The target is a DUF5615 domain-containing protein from Cystobacterineae, and the chain studied here may be a single domain of it. The binder is a nanobody (VHH).

Target sequence: MKLLVDENLSPRLAVRLHARGLEAAHIVHLGKAGLTDPELWRLAFGRSEVVVTTNVGDFIVLARDCELHAGIIAFRVAGLSAEEQWMHLEPVVDHVLQRQLDLTNKLVEVWAVGEFSVSDLPAP

Starting nanobody: EVQLVESGGGLVQPGRSLTLSCAASGFTVRDKSMGWYRQAPGKQRELVAAIYDGGTQYADSVKGRFTISRDNAKNSIYLQMNSLRPEDTALYYCAAYIRSSRKYYWGQGTQVTVSS

Backbone model:
Amino acid sequence: MKLLVDENLSPRLAVRLHARGLEAAHIVHLGKAGLTDPELWRLAFGRSEVVVTTNVGDFIVLARDCELHAGIIAFRVAGLSAEEQWMHLEPVVDHVLQRQLDLTNKLVEVWAVGEFSVSDLPAP
Amino acid sequence: EVQLVESGGGLVQPGRSLTLSCAASGFTVRDKSMGWYRQAPGKQRELVAAIYDGGTQYADSVKGRFTISRDNAKNSIYLQMNSLRPEDTALYYCAAYIRSSRKYYWGQGTQVTVSS
């Protein structure tokens, strides 16, 4: 699983993901801060990366016309510190690795630590 | 019954070309979002190329070498793979999203092996 962390989340998430043996990038580390959501979507497609974001709304709209994608992990809770962001993301990573889950064409929504859902995007 | 059947895989030397075909039945390919994914042993499945009603997208690793296309008369999509490299070795899957059923459908895959 490869992950692309949106600029609104801490770059420390990419460091933590690397420590778990995953390929991960943060938009700022790629020198690509300020991308629009369509530009980020295309970048993630080209890199085969799961988008990690706090703002899923624009990606839901994009997925209506581009139904094939590497997957999205979206935080549905706001105001998290860098440490809290990792606390919320880590259970998702653990679940994906343990189950060898393929996030292709999936949306993961994170509501709280250990509380997340996996569904198709576009939604049924 | 929706079915996707891939063909055209094989063993080829680096630098050579292959064309993969995906024949669809149970729906028409005309305006559907369809694509090619690949999975190498021990790796997760990755999106290679997609064709939508309005355009195409490619993984960076295949841009300029691979071309996805649609033939409505044959109810099929294709993947033209040029300048093949060892890292292109994978099981290649055709996929489609069908809005009426709100489901993704997958083929069984066709093996491509690029080796000296």
């Amino acid at each position: 699983m490869k992950l692309l962390v949106d600029e609104n989340l801490s770059p420390r998430l990419a460091v933590r993901l690397h420590a778990r043996g995953l390929e991960a990038a943060h938009i700022v580390h790629l020198g690509k801060a300020g991308l629009t959501d369509p530009e980020l979507w295309r970048l993630a497609f080209g890199r085969s990366e799961v988008v990690v974001t706090t703002n899923v709304g624009d990606f839901i709209v994009l997925a209506r016309d581009c139904e094939l994608h590497a997957g999205i992990i979206a935080f549905r809770v706001a105001g998290l510190s860098a440490e809290e962001q990792w606390m919320h993301l880590e259970p998702v990573v653990d679940h994906v690795l343990q189950r060898q889950l393929d996030l292709t064409n999936k949306l993961v929504e994170v509501w709280a630590v250990g509380e997340f859902s996996v569904s198709d995007l576009p939604a049924p | 019954e929706v079915q996707l059947v891939e063909s055209g895989g094989g063993l080829v030397q680096p630098g050579r070309s292959l064309t993969l075909s995906c024949a669809a039945s149970g729906f028409t390919v005309r305006d559907k979002s369809m694509g090619w994914y690949r999975q190498a042993p021990g790796k997760q499945r990755e999106l290679v190329a997609a064709i939508y009603d309005g355009g195409t997208q490619y993984a960076d690793s295949v841009k300029g070498r691979f071309t996805i296309s649609r033939d409505n008369a044959k109810n099929s999509i294709y993947l033209q793979m040029n300048s093949l490299r060892p890292e292109d070795t994978a099981l290649y899957y055709c996929a489609a999203y069908i809005r009426s059923s709100r489901k993704y459908y997958w083929g069984q895959g066709t093996q491509v092996t690029v080796s000296s």

The site combines helical target residues, including R42 and F45, with loops around C66 to H69, T104 and N105, and the tail ending at P124. Numbering is sequential along each chain and follows no antibody scheme. Every structure and binding outcome described here is computed, not measured.

## Mutant 1: Y52I

In the nanobody's CDR2, Y52 rests against target C66 and hydrogen-bonds to the backbone of target L68. For the Y52I mutant, we would expect weaker binding than for the starting design. No reliable pose emerges, but isoleucine is shorter and lacks a hydroxyl, so losing the backbone bond is a plausible cause.

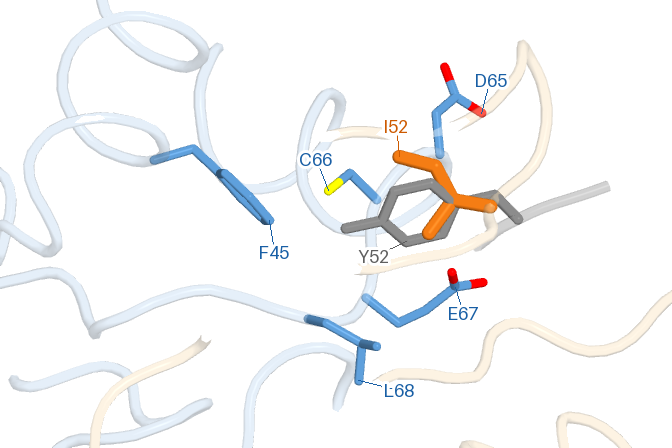
Y52I beside target F45 and D65 to L68, with the old side chain gray, the new one orange and target residues blue. Throughout, dashed lines are the polar contacts of just the one model drawn; the text counts only contacts that most of the models share.

## Mutant 2: G54R

G54, also in CDR2, has no lasting contact with the target. The model suggests that G54R enhances recognition, and the substitution is carried forward. The arginine finds no steady partner either, and binder W106 loses its contact with target T104, so the contacts do not explain the gain.

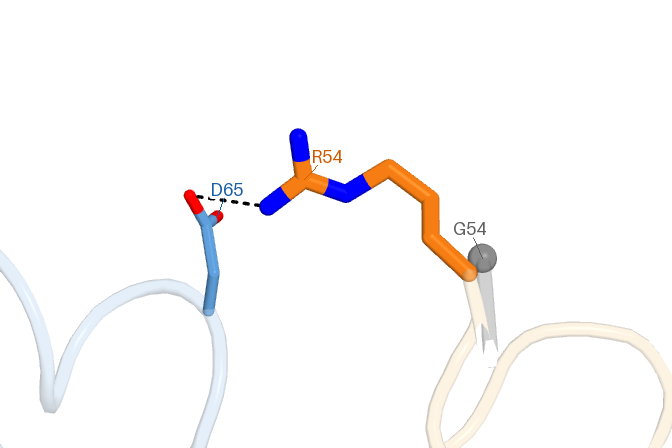
G54R shown with target D65.

## Mutant 3: Y52P

Proline replaces the tyrosine that touches target C66 and bonds to the L68 backbone. Binding probably deteriorates sharply relative to the G54R design. P52 still meets C66, and framework residues gain contacts elsewhere, but the bond to L68 is gone. Touching C66 is apparently not enough, and proline may also strain CDR2.

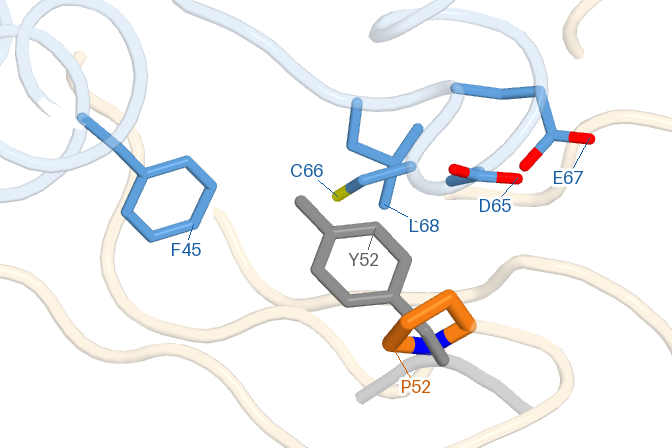
Y52P beside target C66, E67 and L68.

## Mutant 4: S33Y/Y52W/Y104Q

Binder S33 hydrogen-bonds to target E67, and Y52 engages target C66 and L68. In CDR3, Y104 bonds to the backbone of target E67 and L121 while lying against E67, L68, N105 and D120. With S33Y/Y52W/Y104Q, predicted affinity falls steeply. The complex cannot be modelled with confidence. Larger rings at 33 and 52 may crowd the target loop, though no substitution can be blamed alone.

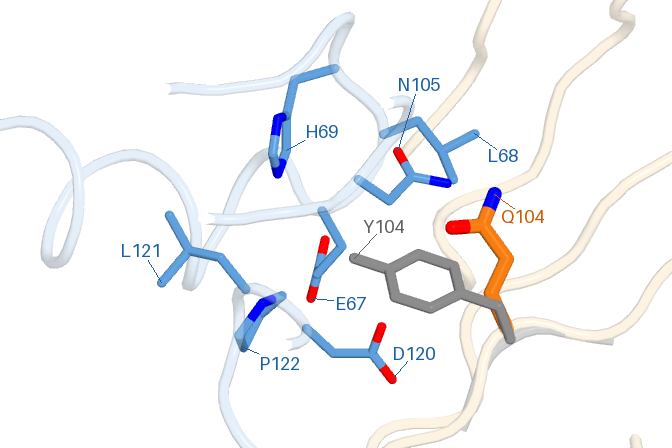
Y104Q laid onto the earlier design's pose, near target E67, L68, N105 and L121.

## Mutant 5: Y58F/Y104L

Binder Y58 only grazes target F45 and G46, whereas Y104 bridges the target's E67 loop and its tail. For Y58F/Y104L, we would expect stronger binding than for the best design so far, and both substitutions are kept.

L104 touches only target N105, giving up the tyrosine's hydrogen bonds. In the framework, L47 gains packing and a backbone hydrogen bond with target S48, and W106 regains target T104, although Y37 and Q44 lose hydrogen bonds and L47 leaves target L68. A smaller residue at 104 may let the framework settle differently, but its effect cannot be separated from that of Y58F.

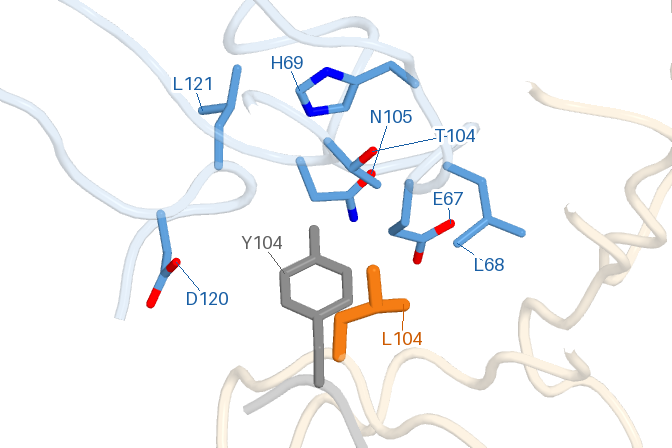
Y104L among target E67, L68, N105 and D120.

## Mutant 6: A50V

The methyl group of binder A50 sits against target F45 and L68. The model suggests that A50V hinders recognition. Valine keeps both neighbours, and binder R54 gains a salt bridge to target D65, but Y52 and R99 lose their bonds to the target backbone. The branched side chain may wedge apart surfaces that need to lie close.

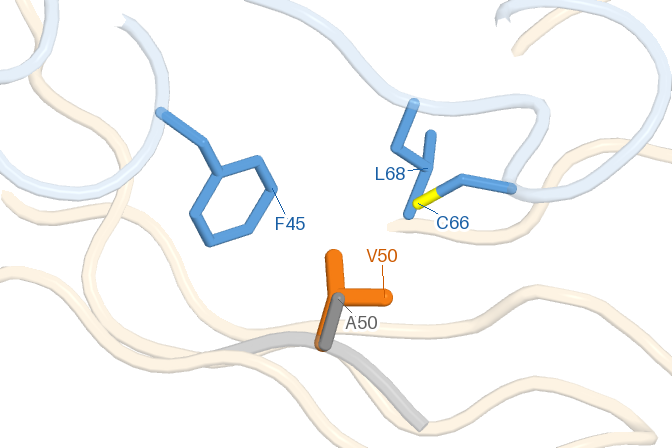
A50V beside target F45, C66 and L68.

## Mutant 7: A59D/Y97A/R102L

Binder A59 brushes target F45 and G46, Y97 lies against target E67 and P122, and R102 touches target P124 and bonds to its backbone. With A59D/Y97A/R102L, binding probably deteriorates greatly. D59 gains a hydrogen bond to target S48, but A97 scarcely reaches the target and L102 retains only the packing on P124. Removing the broad ring at 97 is a plausible cost, though it is not tested alone.

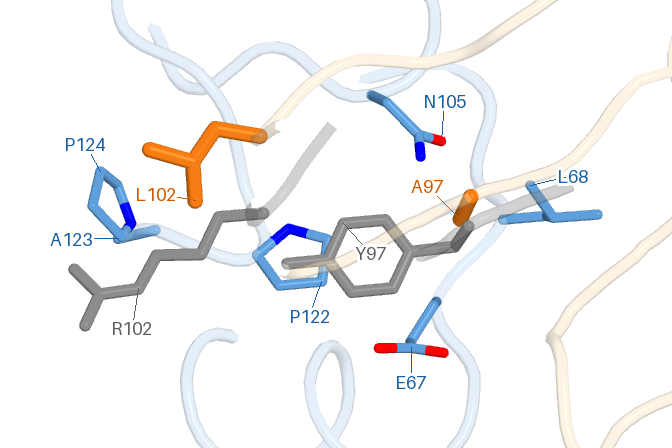
Y97A and R102L with target E67 and P122 to P124.

## Mutant 8: Q57E/I98V

Binder Q57 leans on target F45, while I98 has no steady target contact. When the binder is modified by Q57E/I98V, its predicted affinity falls. E57 touches both target R42 and F45, but binder L47 loses target S48 and R99 loses its bond to target R64. Glutamate seems chemically suited to an arginine neighbour, so the cost may come from V98 altering CDR3, although the pair leaves this unresolved.

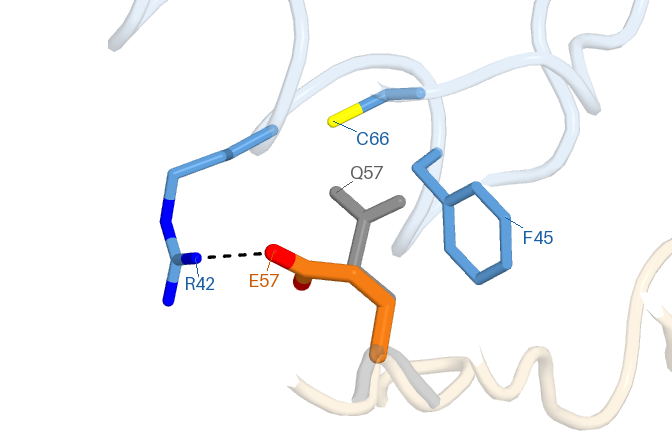
Q57E beside target R42, F45 and C66.

## Mutant 9: A59V/R102P

Binder A59 lies at the fringe of target F45 and G46, and R102 bonds to the target's terminal P124. For A59V/R102P, we would expect weaker binding than for the best design so far. V59 remains peripheral, P102 touches P124 without a hydrogen bond, and binder L47 loses target S48 and H69. Either extra bulk at 59 or a stiffened CDR3 could shift the fit.

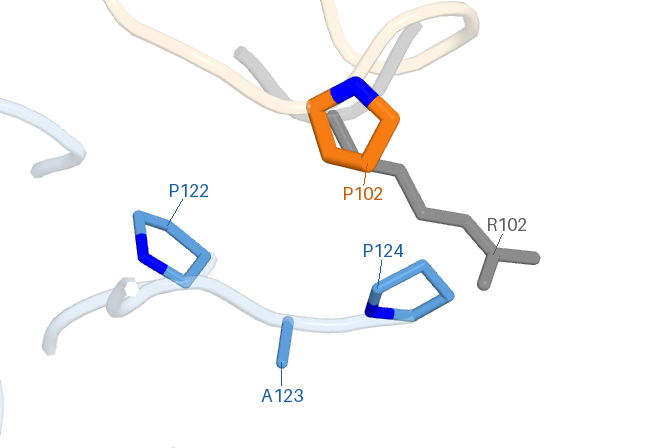
R102P beside target P122, A123 and P124.

## Mutant 10: G35L/R102Y

G35, in the binder's CDR1, makes only glancing contact with target L68, while R102 holds target P124. The model suggests that G35L/R102Y severely hinders recognition. It yields no dependable pose. A glycine can matter for the room it leaves, and leucine may fill space needed by L68, though R102Y could contribute.

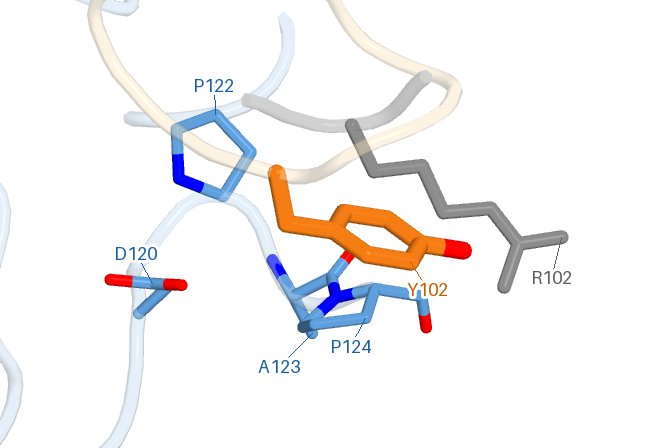
R102Y laid onto the earlier design's pose, near target D120 and P122 to P124.

## Mutant 11: Q57R/F58Y

Binder Q57 contacts target F45, and F58 skims F45 and G46. With Q57R/F58Y, binding probably deteriorates markedly. R57 reaches target F45 and C66 but brings its positive charge close to target R42, and binder L47 loses target S48 and H69. Repulsion is a likely contributor. The restored Y58 hardly touches the target, yet may share the cost.

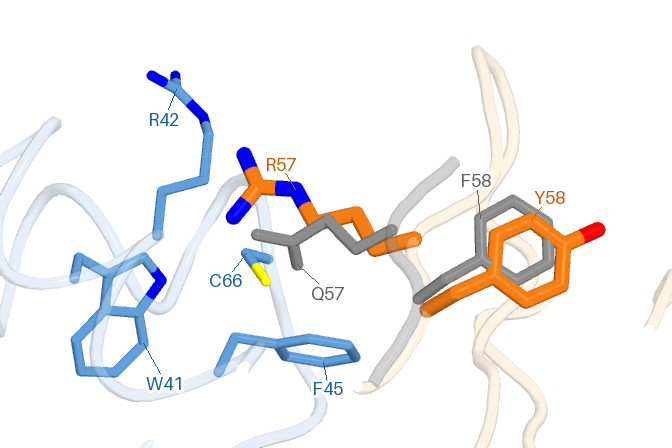
Q57R and F58Y with target W41, R42, F45 and C66.

## Mutant 12: R102N/L104V

In CDR3, R102 bonds to target P124 and L104 rests on target N105. Shortening both through R102N/L104V lowers the predicted affinity. N102 keeps touching P124 and bonds to the backbone of target P122, while V104 meets target L68 and N105. However, binder L47 loses target S48 and H69, and R99 loses its bond to target R64. The local gains may come at the expense of the wider fit.

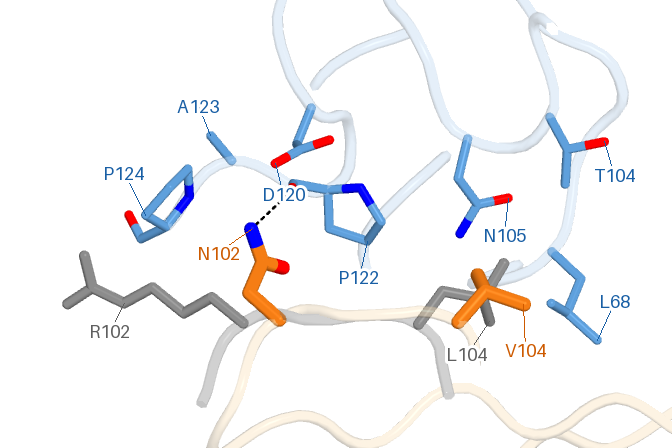
R102N and L104V with target L68, N105, P122 and P124.

## Mutant 13: Y52E/R102S

Binder Y52 and R102 bond to the target backbone at L68 and P124, respectively. For Y52E/R102S, we would expect binding on par with the best design so far, which stays unchanged. E52 keeps the contact with target C66 and bonds to the backbone of target E67, despite lying near that residue's negative charge. S102 simply touches P124. Glutamate may be long enough to take over part of the tyrosine's role, although R102S could be masking a cost.

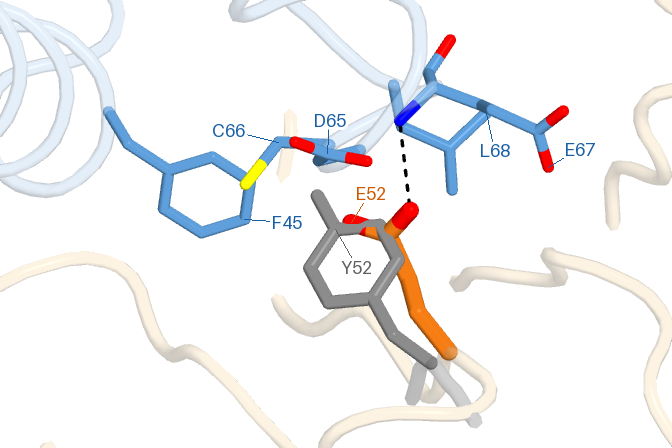
Y52E beside target C66, E67 and L68.

## Mutant 14: G35W/F58T/R102V

Binder G35 is just within reach of target L68, F58 brushes target F45 and G46, and R102 engages target P124. The model suggests that G35W/F58T/R102V strongly hinders recognition. No convincing complex is found. Tryptophan in place of glycine may obstruct the approach of L68, but the accompanying substitutions prevent a firm assignment.

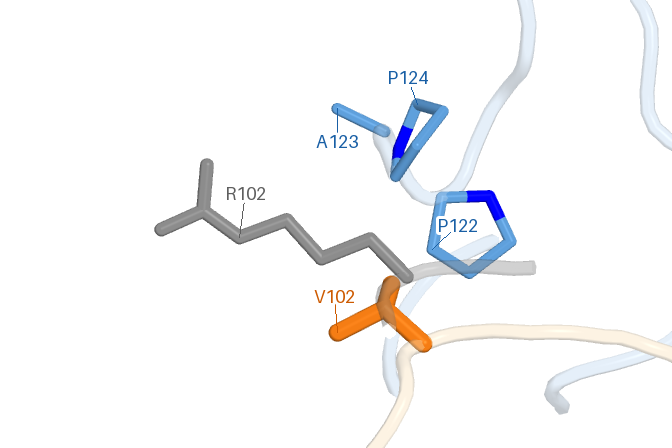
R102V beside target P122, A123 and P124.

## Mutant 15: Y52D

Aspartate replaces the tyrosine spanning target C66 and the L68 backbone. For this mutant, binding probably deteriorates. D52 merely grazes target D65, and binder L47 and R99 lose contacts, although binder E46 gains a salt bridge to target K2. Being shorter than glutamate, aspartate appears unable to reach the loop's backbone.

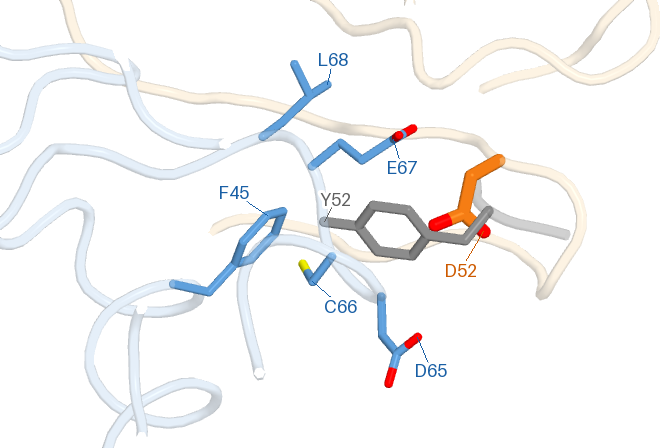
Y52D beside target D65 to L68.

## Mutant 16: K32N/Q57E/R102S

Binder K32 has no steady partner on the target, Q57 touches target F45, and R102 bonds to target P124. With K32N/Q57E/R102S, predicted affinity rises, and all three substitutions are carried forward.

N32 still makes no lasting contact, E57 lies against target R42 and F45, and S102 touches P124 without the hydrogen bond. Binder L47 and R99 keep the contacts they lost when Q57E and R102S appeared in other combinations. Each substitution makes the binder less positive, which may suit the surface around R42, but none can claim the gain alone.

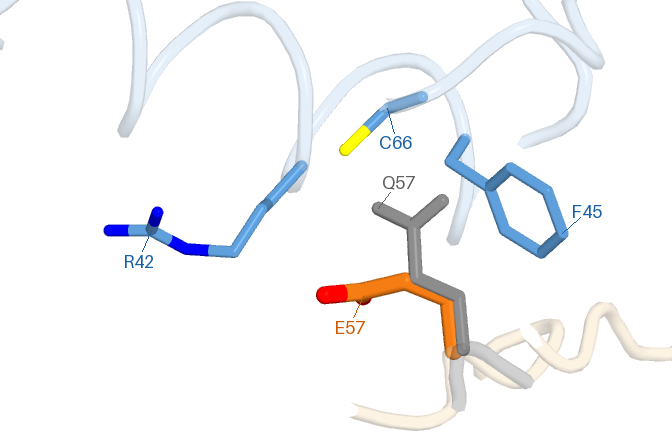
Q57E with target R42, F45 and C66.

## Mutant 17: G35L/R99G

Binder G35 lightly contacts target L68, while R99 forms a salt bridge with target E67 and bonds to the backbone of target R64. For G35L/R99G, we would expect far weaker binding than for the best design so far. The pose becomes uncertain. Crowding at 35 and removal of the charge pair are both credible causes.

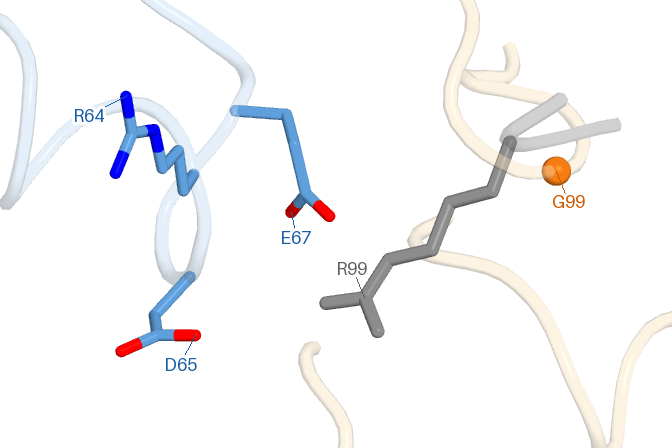
R99G laid onto the earlier design's pose, near target R64, D65 and E67.

## Mutant 18: G35M

Here the only substitution is at the binder glycine next to target L68. With G35M, binding probably deteriorates drastically, and no trustworthy pose remains. This mutant isolates position 35. Even flexible methionine is not accommodated, which supports lack of space as the explanation for the leucine and tryptophan mutants too.

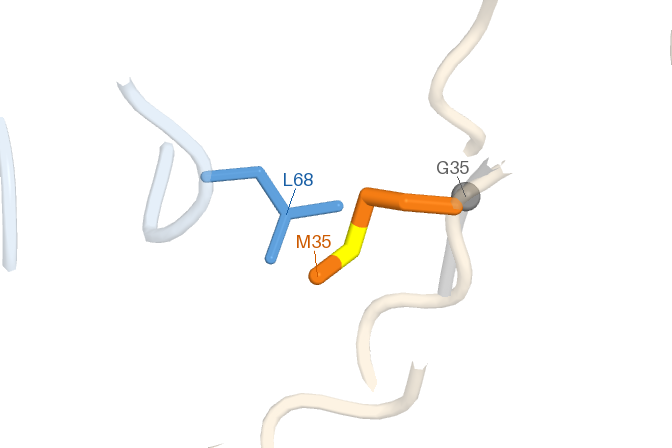
G35M laid onto the earlier design's pose, beside target L68.

## Mutant 19: Y52D/E57M/F58Y

Binder Y52 engages target C66 and L68, E57 rests on target R42 and F45, and F58 skims target F45 and G46. Modified by Y52D/E57M/F58Y, the binder shows a large fall in predicted affinity. M57 preserves the packing, but D52 loses the tyrosine's contacts and sits near the like charge of target E67. Binder L47 also loses target S48 and H69. Repulsion and the missing backbone bond plausibly contribute, perhaps with the loss of negative charge beside R42.

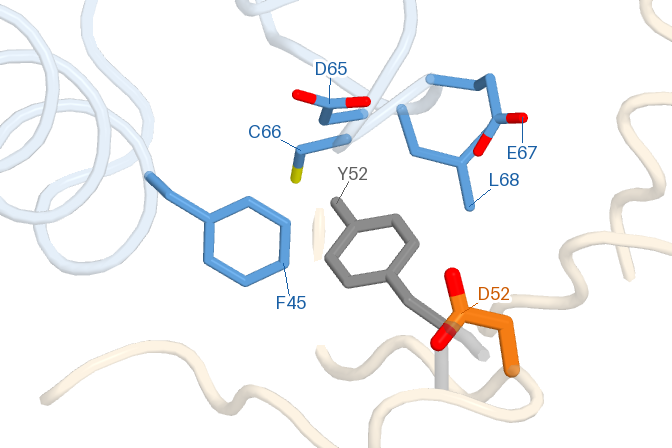
Y52D with target F45 and D65 to L68.

## The resulting design

The best design overall is mutant 16, which carries K32N/G54R/Q57E/Y58F/R102S/Y104L. It is predicted to bind far better than the starting nanobody, and its interface is modelled with confidence.

Final sequence: EVQLVESGGGLVQPGRSLTLSCAASGFTVRDNSMGWYRQAPGKQRELVAAIYDRGTEFADSVKGRFTISRDNAKNSIYLQMNSLRPEDTALYYCAAYIRSSSKLYWGQGTQVTVSS

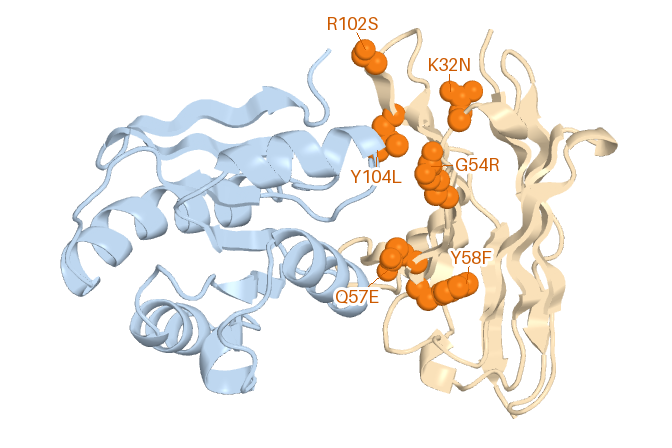
The whole final complex, with the target pale blue, the binder pale orange and side chains that differ from the start as orange spheres.

## What this target wants

The predictions favor a binder that meets the target's C66 to L68 loop with well-placed polar groups. Binder S33 and R99 pair with target E67, Y97 lies against it, and Y52 reaches the loop's backbone. Position 52 appears to need both length and hydrogen bonding: glutamate is tolerated alongside R102S, whereas isoleucine, proline and aspartate are disfavored.

Around target F45, the predictions favor close packing by binder L47 and a small A50, with L47 also holding target S48 and H69. Framework E46, D60 and W106 extend the interface to target K2, G46 and T104, respectively. Glutamate at 57, phenylalanine at 58, serine at 102 and leucine at 104 are supported only in combination, while arginine at 54 helps for no evident structural reason.

The features to avoid are bulk in place of binder G35, branching at 50 and, less certainly, like charge beside target R42 or removal of the side chains of binder Y97 and R99.